# Mutating a minibinder against RNA pyrophosphohydrolase

The surface this binder covered on RNA pyrophosphohydrolase from Pseudomonadota combined a hydrophobic patch, rich in phenylalanine, with a neighbouring loop full of charged residues. The binder was a 65-residue miniprotein with three helices. All structures and binding effects here were computed rather than measured, so they may be mistaken.

Target sequence: MDNLEYRSGVGIMLLNKDNLVFAACRNDMKEEAWQMPQGGLEAKETPEVGVLRELEEETGIPPRMVAIISHTKEWLTYDFPADLQASFFKNKYRGQRQLWFLARYLGRDEDININTDKPEFRAWKWVEPKQLPDLIVAFKKPLYEKILSEFSASL

Starting binder: MKLTKDEKRDVLKNRVLAILMGEPPEDGLTFAEVFDELLKDSSSEDRKEVFDEVEEMVEKALFGR

Modelled complex:
Amino acid sequence: MDNLEYRSGVGIMLLNKDNLVFAACRNDMKEEAWQMPQGGLEAKETPEVGVLRELEEETGIPPRMVAIISHTKEWLTYDFPADLQASFFKNKYRGQRQLWFLARYLGRDEDININTDKPEFRAWKWVEPKQLPDLIVAFKKPLYEKILSEFSASL
Amino acid sequence: MKLTKDEKRDVLKNRVLAILMGEPPEDGLTFAEVFDELLKDSSSEDRKEVFDEVEEMVEKALFGR
């Protein structure tokens, strides 16, 4: 048994009134890669508190404008590519484990503001849920397929 | 031809990007091996600066932050 750990995180599939999903384009890559909001959990932070904090930090959407519907049954794990896992972060992490939330956005599009203090995204849009696995970077595609599968009865 | 520090950084970043996109180089070398060879004559300060910049890119790509 190795001594590597999974970094704990959270993510959110945020639906509008038409059941389209919020996706945003990363500002740190030239290639267009669209993702749902996600981030790491802080010490002693519950997943629900953490996901709403991350959403607000990345998009300006306050918790009062979000109705959480459900979350994935299990933590979803994925391993980082082996060469990156071995080379970075002092070889501390095998990958990530994430709890994903399904939620409804209750606000208006003009209230969304990705121009935060530390912008993570350069653009955002509403997309059909089934398009998401083809929009994300390749190594996260299986994760996104699992998220969609978990939430498919609610979409 | 000898690469500048910035060019070495860009080579390493492009290697990381290829790995992230599911197209790892097929040269049988690890990131650490390429890093050490590319920066073998560089100061420890330059090596740290280049590594930290590449690690920041990896952090953003993997962790979303």
């Amino acid at each position: 048994m190795d001594n590597l750990e999974y970094r704990s995180g959270v993510g959110i599939m945020l639906l509008n009134k038409d059941n389209l999903v919020f996706a945003a384009c990363r500002n740190d890559m030239k290639e267009e890669a669209w993702q749902m909001p996600q981030g790491g959990l802080e010490a002693k932070e519950t997943p629900e508190v953490g996901v709403l904090r991350e959403l607000e930090e990345e998009t300006g959407i306050p918790p009062r404008m979000v109705a959480i519907i459900s979350h994935t049954k299990e933590w979803l794990t994925y391993d980082f590519p082996a060469d990156l896992q071995a080379s970075f972060f002092k070889n501390k992490y095998r990958g990530q484990r994430q709890l994903w939330f399904l939620a409804r956005y209750l606000g208006r599009d003009e209230d969304i503001n990705i121009n935060t203090d530390k912008p993570e995204f350069r653009a955002w849009k509403w997309v059909e849920p089934k398009q998401l696995p083809d929009l994300i970077v390749a190594f996260k595609k299986p994760l996104y397929e699992k998220i969609l599968s978990e939430f498919s009865a609610s979409l | 031809m000898k690469l500048t520090k910035d060019e070495k950084r860009d080579v390493l970043k492009n290697r990381v990007l290829a790995i992230l996109m599911g197209e790892p180089p097929e040269d049988g070398l690890t990131f650490a091996e390429v890093f050490d060879e590319l920066l073998k004559d560089s100061s420890s300060e330059d090596r740290k600066e280049v590594f930290d910049e590449v690690e920041e890119m990896v952090e953003k790509a993997l962790f979303g932050r």

Each mutant was made from the best design so far and compared with it.

## M21->H

Binder M21, in helix 1, only grazed target V137 and A138. With histidine there, the prediction was that the binder might well hold the target just as before, so methionine stayed.

H21 hydrogen-bonded to target E31 and rested against E31 and V137, while binder L20 gained a backbone hydrogen bond to target F139. These bonds may only have repaid the cost of taking polar groups out of water.

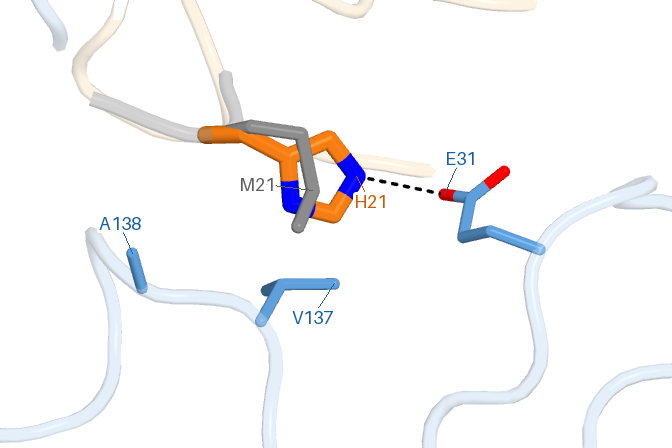
M21->H is shown with the old side chain in gray, the new one in orange, and target E31, V137 and A138 in blue. Dashes in these pictures mark polar contacts in a single prediction; the text follows the consensus of the predictions, so the two can differ.

## M21->D

The same methionine, at the fringe of target V137 and A138, was next changed to aspartate. Predicted affinity was neither gained nor lost, and M21 again stayed.

D21 put a negative charge near target E31 without an evident penalty. Together with the histidine result, this suggested a tolerant edge position, where water could screen like charges.

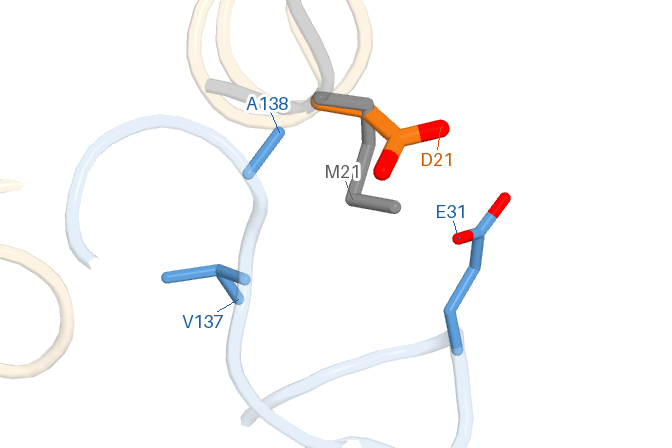
M21->D is shown beside target E31, V137 and A138.

## F31->L

Binder F31, in helix 2, lay against target S87 and F88, and its backbone hydrogen-bonded to target D83. The leucine mutant placed below the best design so far in predicted binding and was dropped.

L31 kept the backbone bond and the contact with target F88 but lost S87, although binder V58 now reached target L84. The broad aromatic ring probably covered this target helix better than the smaller leucine could.

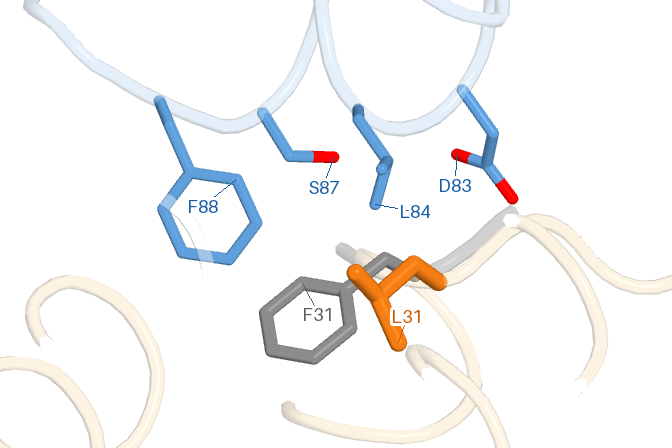
F31->L is shown with target D83, L84, S87 and F88.

## F63->I

Binder F63, at the end of helix 3, touched target R7, F80, F89, Y93 and Q96. Were the binder to take on isoleucine here, the expected result would be no change in binding, so F63 was retained.

I63 contacted target R7 and F89 and made backbone hydrogen bonds to Q38 and Q96. Binder L62 gained packing against target L84 and F89, while binder E55 lost its hold on F89. The gains and losses plausibly cancelled.

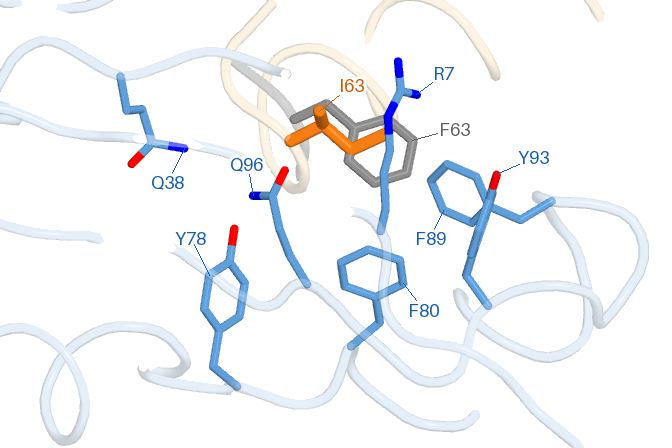
F63->I is shown among target R7, Q38, F80, F89, Y93 and Q96.

## E55->F

Binder E55, in helix 3, leaned on target F88 and F89 and hydrogen-bonded to the F89 backbone. As a variant of the best design so far, the phenylalanine mutant was a weaker predicted binder and was set aside.

The mutant could not be placed reliably on the target, so there were no contacts to explain the result. Having aromatic neighbours was apparently not enough to make another ring fit.

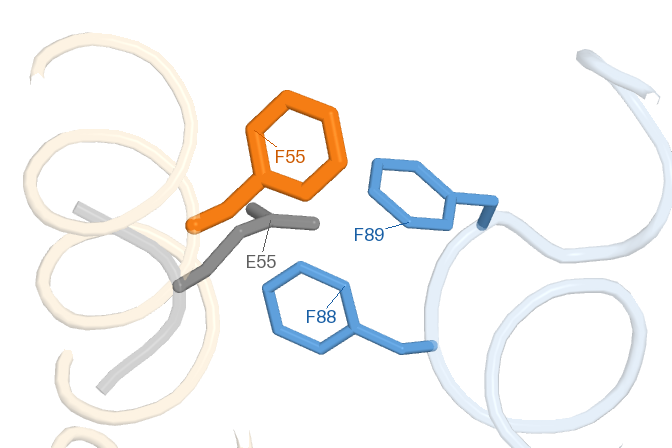
E55->F is shown with target F88 and F89.

## L17->E

Binder L17, in helix 1, made only glancing contact with target M29. The takeaway for glutamate here was that predicted binding improved, and the mutation was carried forward.

E17 lay along target M29, K30 and E31 and hydrogen-bonded to the backbone of K30 and E31. Binder L20 and M21 also settled against target M29. A carboxylate is a good acceptor for backbone NH groups, and anchoring the loop this way likely outweighed repulsion from the target's E31 side chain.

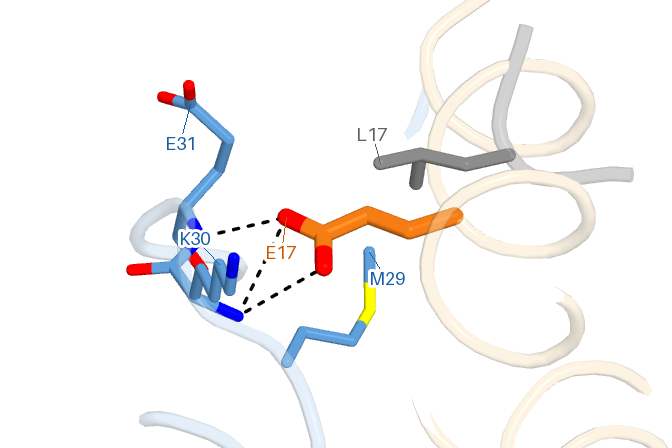
L17->E is shown next to target M29, K30 and E31.

## R65->Y

R65, the binder's last residue, brushed target Q38, G39, E58 and E120 in the best design so far. With tyrosine in its place, the binder was expected to bind about as avidly as before, and arginine stayed.

Y65 hydrogen-bonded to target N27 and rested on E120, while binder I19 lost contact with target D83. Chain ends tend to be mobile, which may have limited the value of the new contacts.

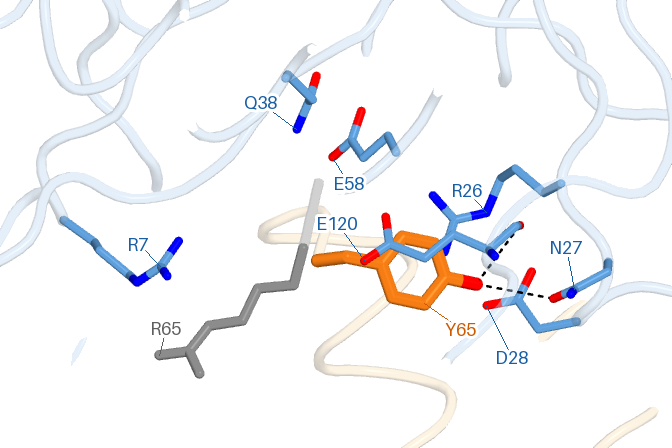
R65->Y is shown with target N27, Q38, E58 and E120.

## K60->L

Binder K60, in helix 3, used its backbone to hydrogen-bond to target R26. The change to leucine brought neither a gain nor a loss in computed affinity and was not kept.

L60 sat against target D28 without the bond to R26, and binder E17 lost its packing against target E31. This looked like an even trade of peripheral contacts.

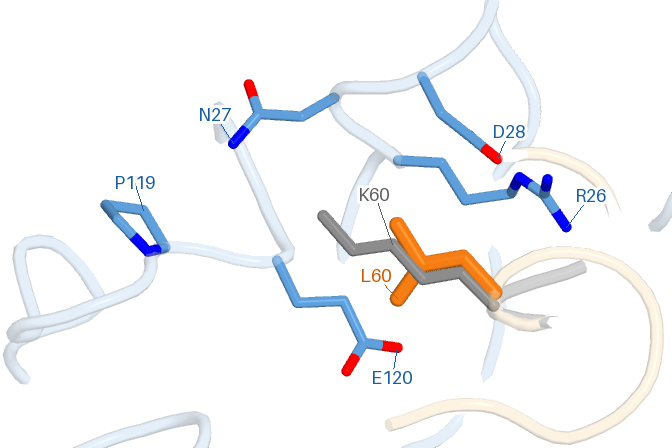
K60->L is shown near target R26, N27 and D28.

## T30->R

Binder T30, in the loop before helix 2, scarcely reached target D83. The arginine mutant came out level with the best design so far in predicted binding, so threonine remained.

R30 also only skimmed target D83 and formed no salt bridge. The long side chain probably stayed mostly in water despite the opposite charge nearby.

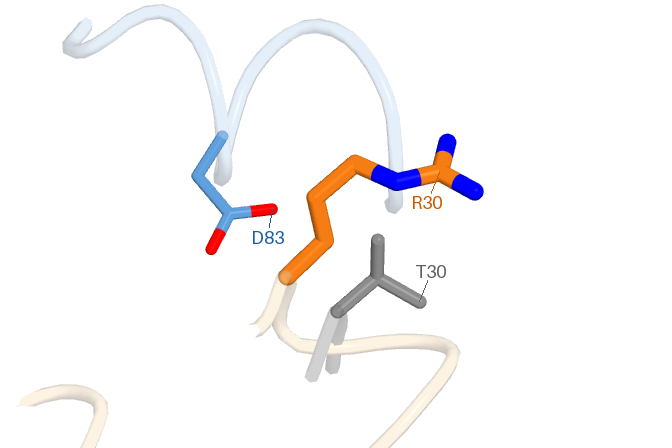
T30->R is shown beside target D83.

## L62->F

Binder L62, in helix 3, nestled against target F80 and F139, with backbone hydrogen bonds to target Y78 and Q96. Were the binder to carry phenylalanine instead, modelled binding would be unchanged, and so leucine stayed.

F62 kept those contacts and extended to target P81, L84 and F89, while binder I19 lost target D83. Any benefit of the wider packing may have been offset by the cost of fitting a bulkier ring.

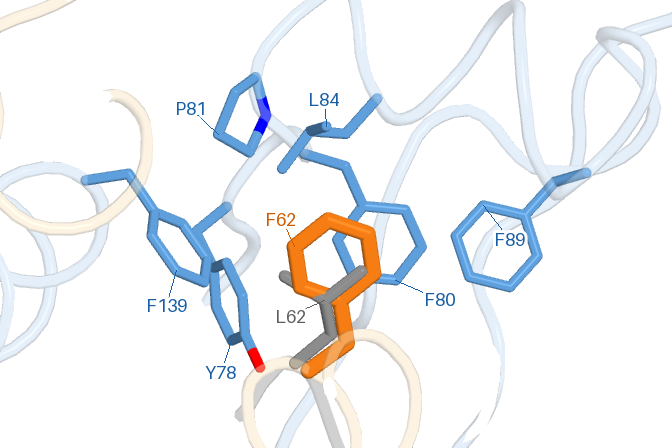
L62->F is shown among target Y78, F80, P81, L84, F89 and F139.

## F63->I with E17 in place

In the design carrying E17, binder F63 touched target R7, F80, F89 and Y93. For isoleucine in this setting, the takeaway was better predicted binding, and I63 joined E17 in the best design so far.

I63 made a backbone hydrogen bond to target R7 and contacted R7, F80 and Q96. Binder L62 gained target L84 and F89, whereas binder E55 lost target F89 and binder I19 lost target D83. The smaller side chain may have let L62 seat more fully. However, similar shifts accompanied the earlier neutral result, so the contacts did not clearly explain why the background mattered.

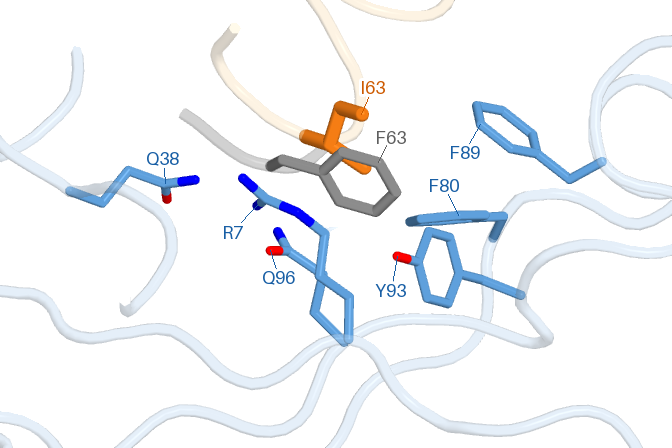
F63->I is shown with target R7, F80, F89, Y93 and Q96.

## V58->Y

Binder V58, in helix 3, was tucked against target F88 and F89. The tyrosine variant was predicted to be a far weaker binder than the best design so far and was rejected.

Y58 touched target L84 as well as F88 and F89. Binder V16 gained target F88, and binder E55 recovered target F89. But binder L62 lost target L84 and F89, and binder L20 lost target M29. The large ring probably acted as a wedge, making its own contacts at the expense of its neighbours.

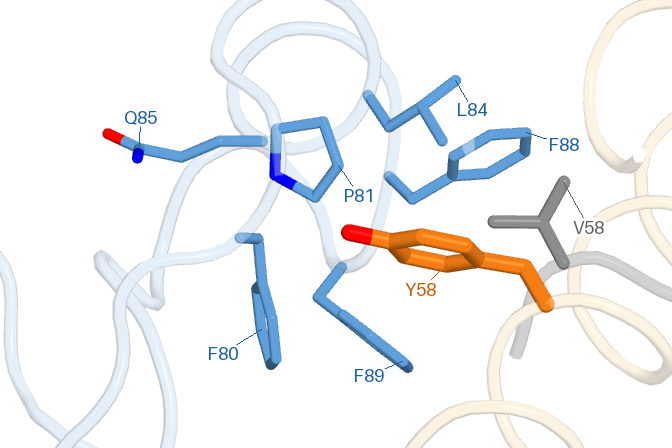
V58->Y is shown among target F80, L84, F88 and F89.

## L62->F with E17 and I63 in place

Binder L62 by now contacted target F80, P81, L84, F89 and F139, and retained its backbone bonds to Y78 and Q96. With phenylalanine, the prediction was that the binder might well bind less avidly, so leucine was kept.

F62 touched exactly the same residues, and binder R65 gained a backbone hydrogen bond to target E120, so the contacts alone did not account for the loss. Perhaps, with leucine already reaching the whole pocket, the ring added bulk without the extra coverage that had compensated before.

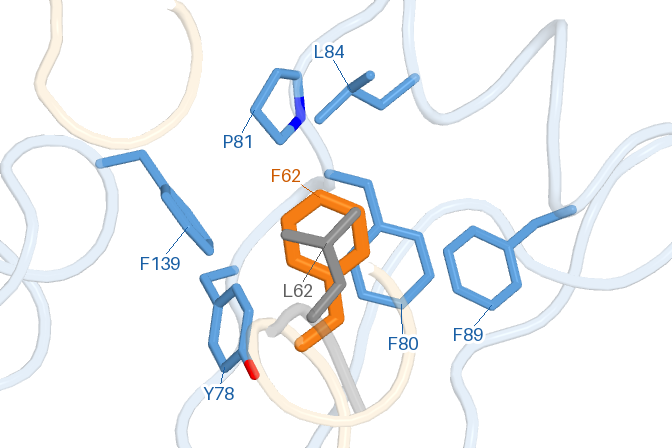
L62->F is shown with target F80, P81, L84, F89 and F139.

## E17->K

Binder E17 ran along target M29, K30 and E31, hydrogen-bonding to that loop's backbone close to the negative E31 side chain. As a result of the switch to lysine, predicted affinity was lost, and glutamate stayed.

K17 hardly touched target E31. Binder N14 lost its hydrogen bond to target K30, and binder L20 lost target M29. Neither lysine nor the original leucine can accept hydrogen bonds with its side chain, which suggested that this ability mattered more than complementing the nearby charge.

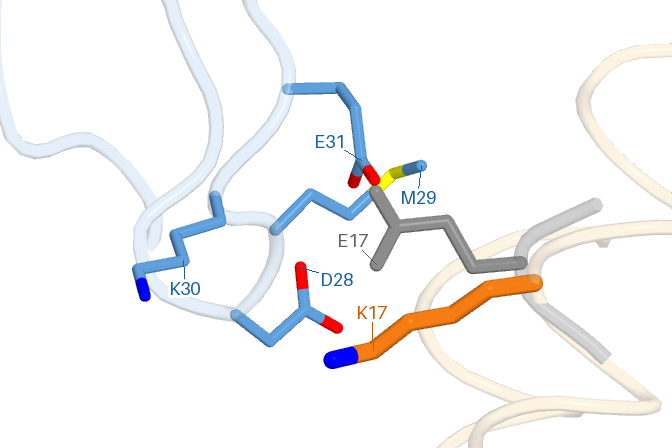
E17->K is shown beside target D28, M29, K30 and E31.

## E55->R

Binder E55 now rested on target F88 and formed a salt bridge with target K92. In computed binding, the arginine mutant placed level with the best design so far, and it was not adopted.

R55 kept the F88 contact but lost the salt bridge, and binder V58 lost target F89. The salt bridge thus seemed dispensable. Glutamate and arginine can both lay a flexible stem against a ring while leaving a polar tip in water, which the phenylalanine tried earlier could not do.

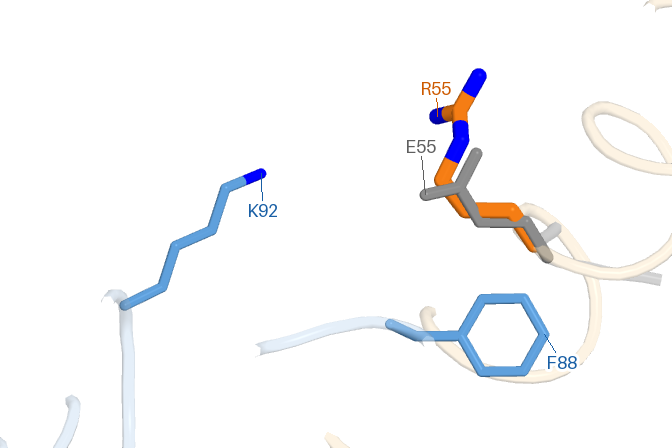
E55->R is shown with target F88 and K92.

## A61->I

Binder A61, in helix 3, was only just within reach of target R26, D28 and K140. Were the binder to take on isoleucine, the predicted result would be improved binding, and this mutation was kept.

I61 pressed against target D28 and M29 and made a backbone hydrogen bond to R26. Binder L62 gave up its bond to target Y78 and its contact with L84. The larger hydrophobic side chain likely filled space beside the target loop that alanine had left empty.

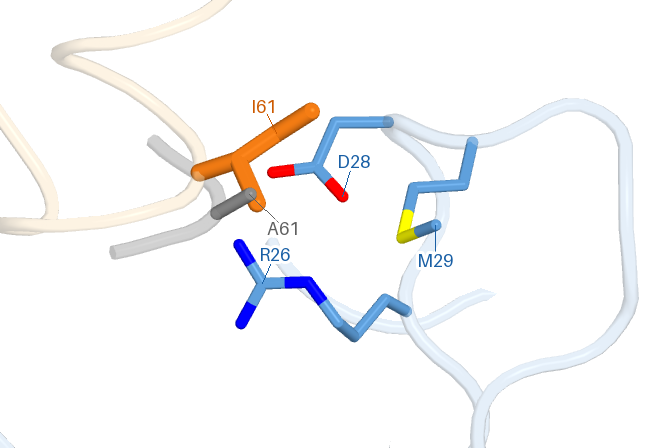
A61->I is shown next to target R26, D28 and M29.

## The resulting design

The best design overall carried L17->E, A61->I and F63->I, and it ranked far above the starting binder in predicted binding.

Final binder: MKLTKDEKRDVLKNRVEAILMGEPPEDGLTFAEVFDELLKDSSSEDRKEVFDEVEEMVEKILIGR

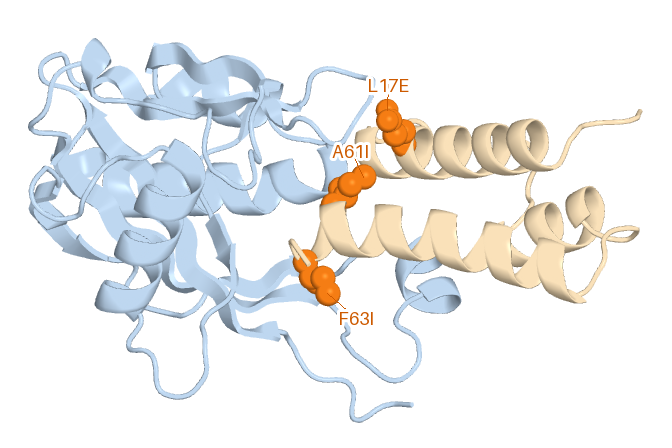
The whole final complex is shown with the target in pale blue, the binder in pale orange, and the side chains that differ from the start as orange spheres.

## What this target wants from a binder

The predictions favored close-fitting hydrophobic cover over target F80, L84, F88, F89 and F139. In the binder, that meant an aromatic ring at 31, a compact valine at 58, leucine at 62 and, with E17 present, isoleucine at 63. Binder V16, I19, L20, F51 and V54 completed the modelled patch but were never varied.

They also favored engaging the target loop from D28 to E31, with a glutamate at binder position 17 to accept backbone hydrogen bonds and an isoleucine at 61 to meet target D28 and M29. Binder position 55 accommodated a long polar side chain of either charge, and the mutations tried at 21, 30, 60 and 65 made little predicted difference.

Above all, the predictions argued against a bulky tyrosine at binder position 58. They also disfavored phenylalanine at 55, phenylalanine at 62 once I63 was present, shrinking F31 to leucine, and lysine at 17.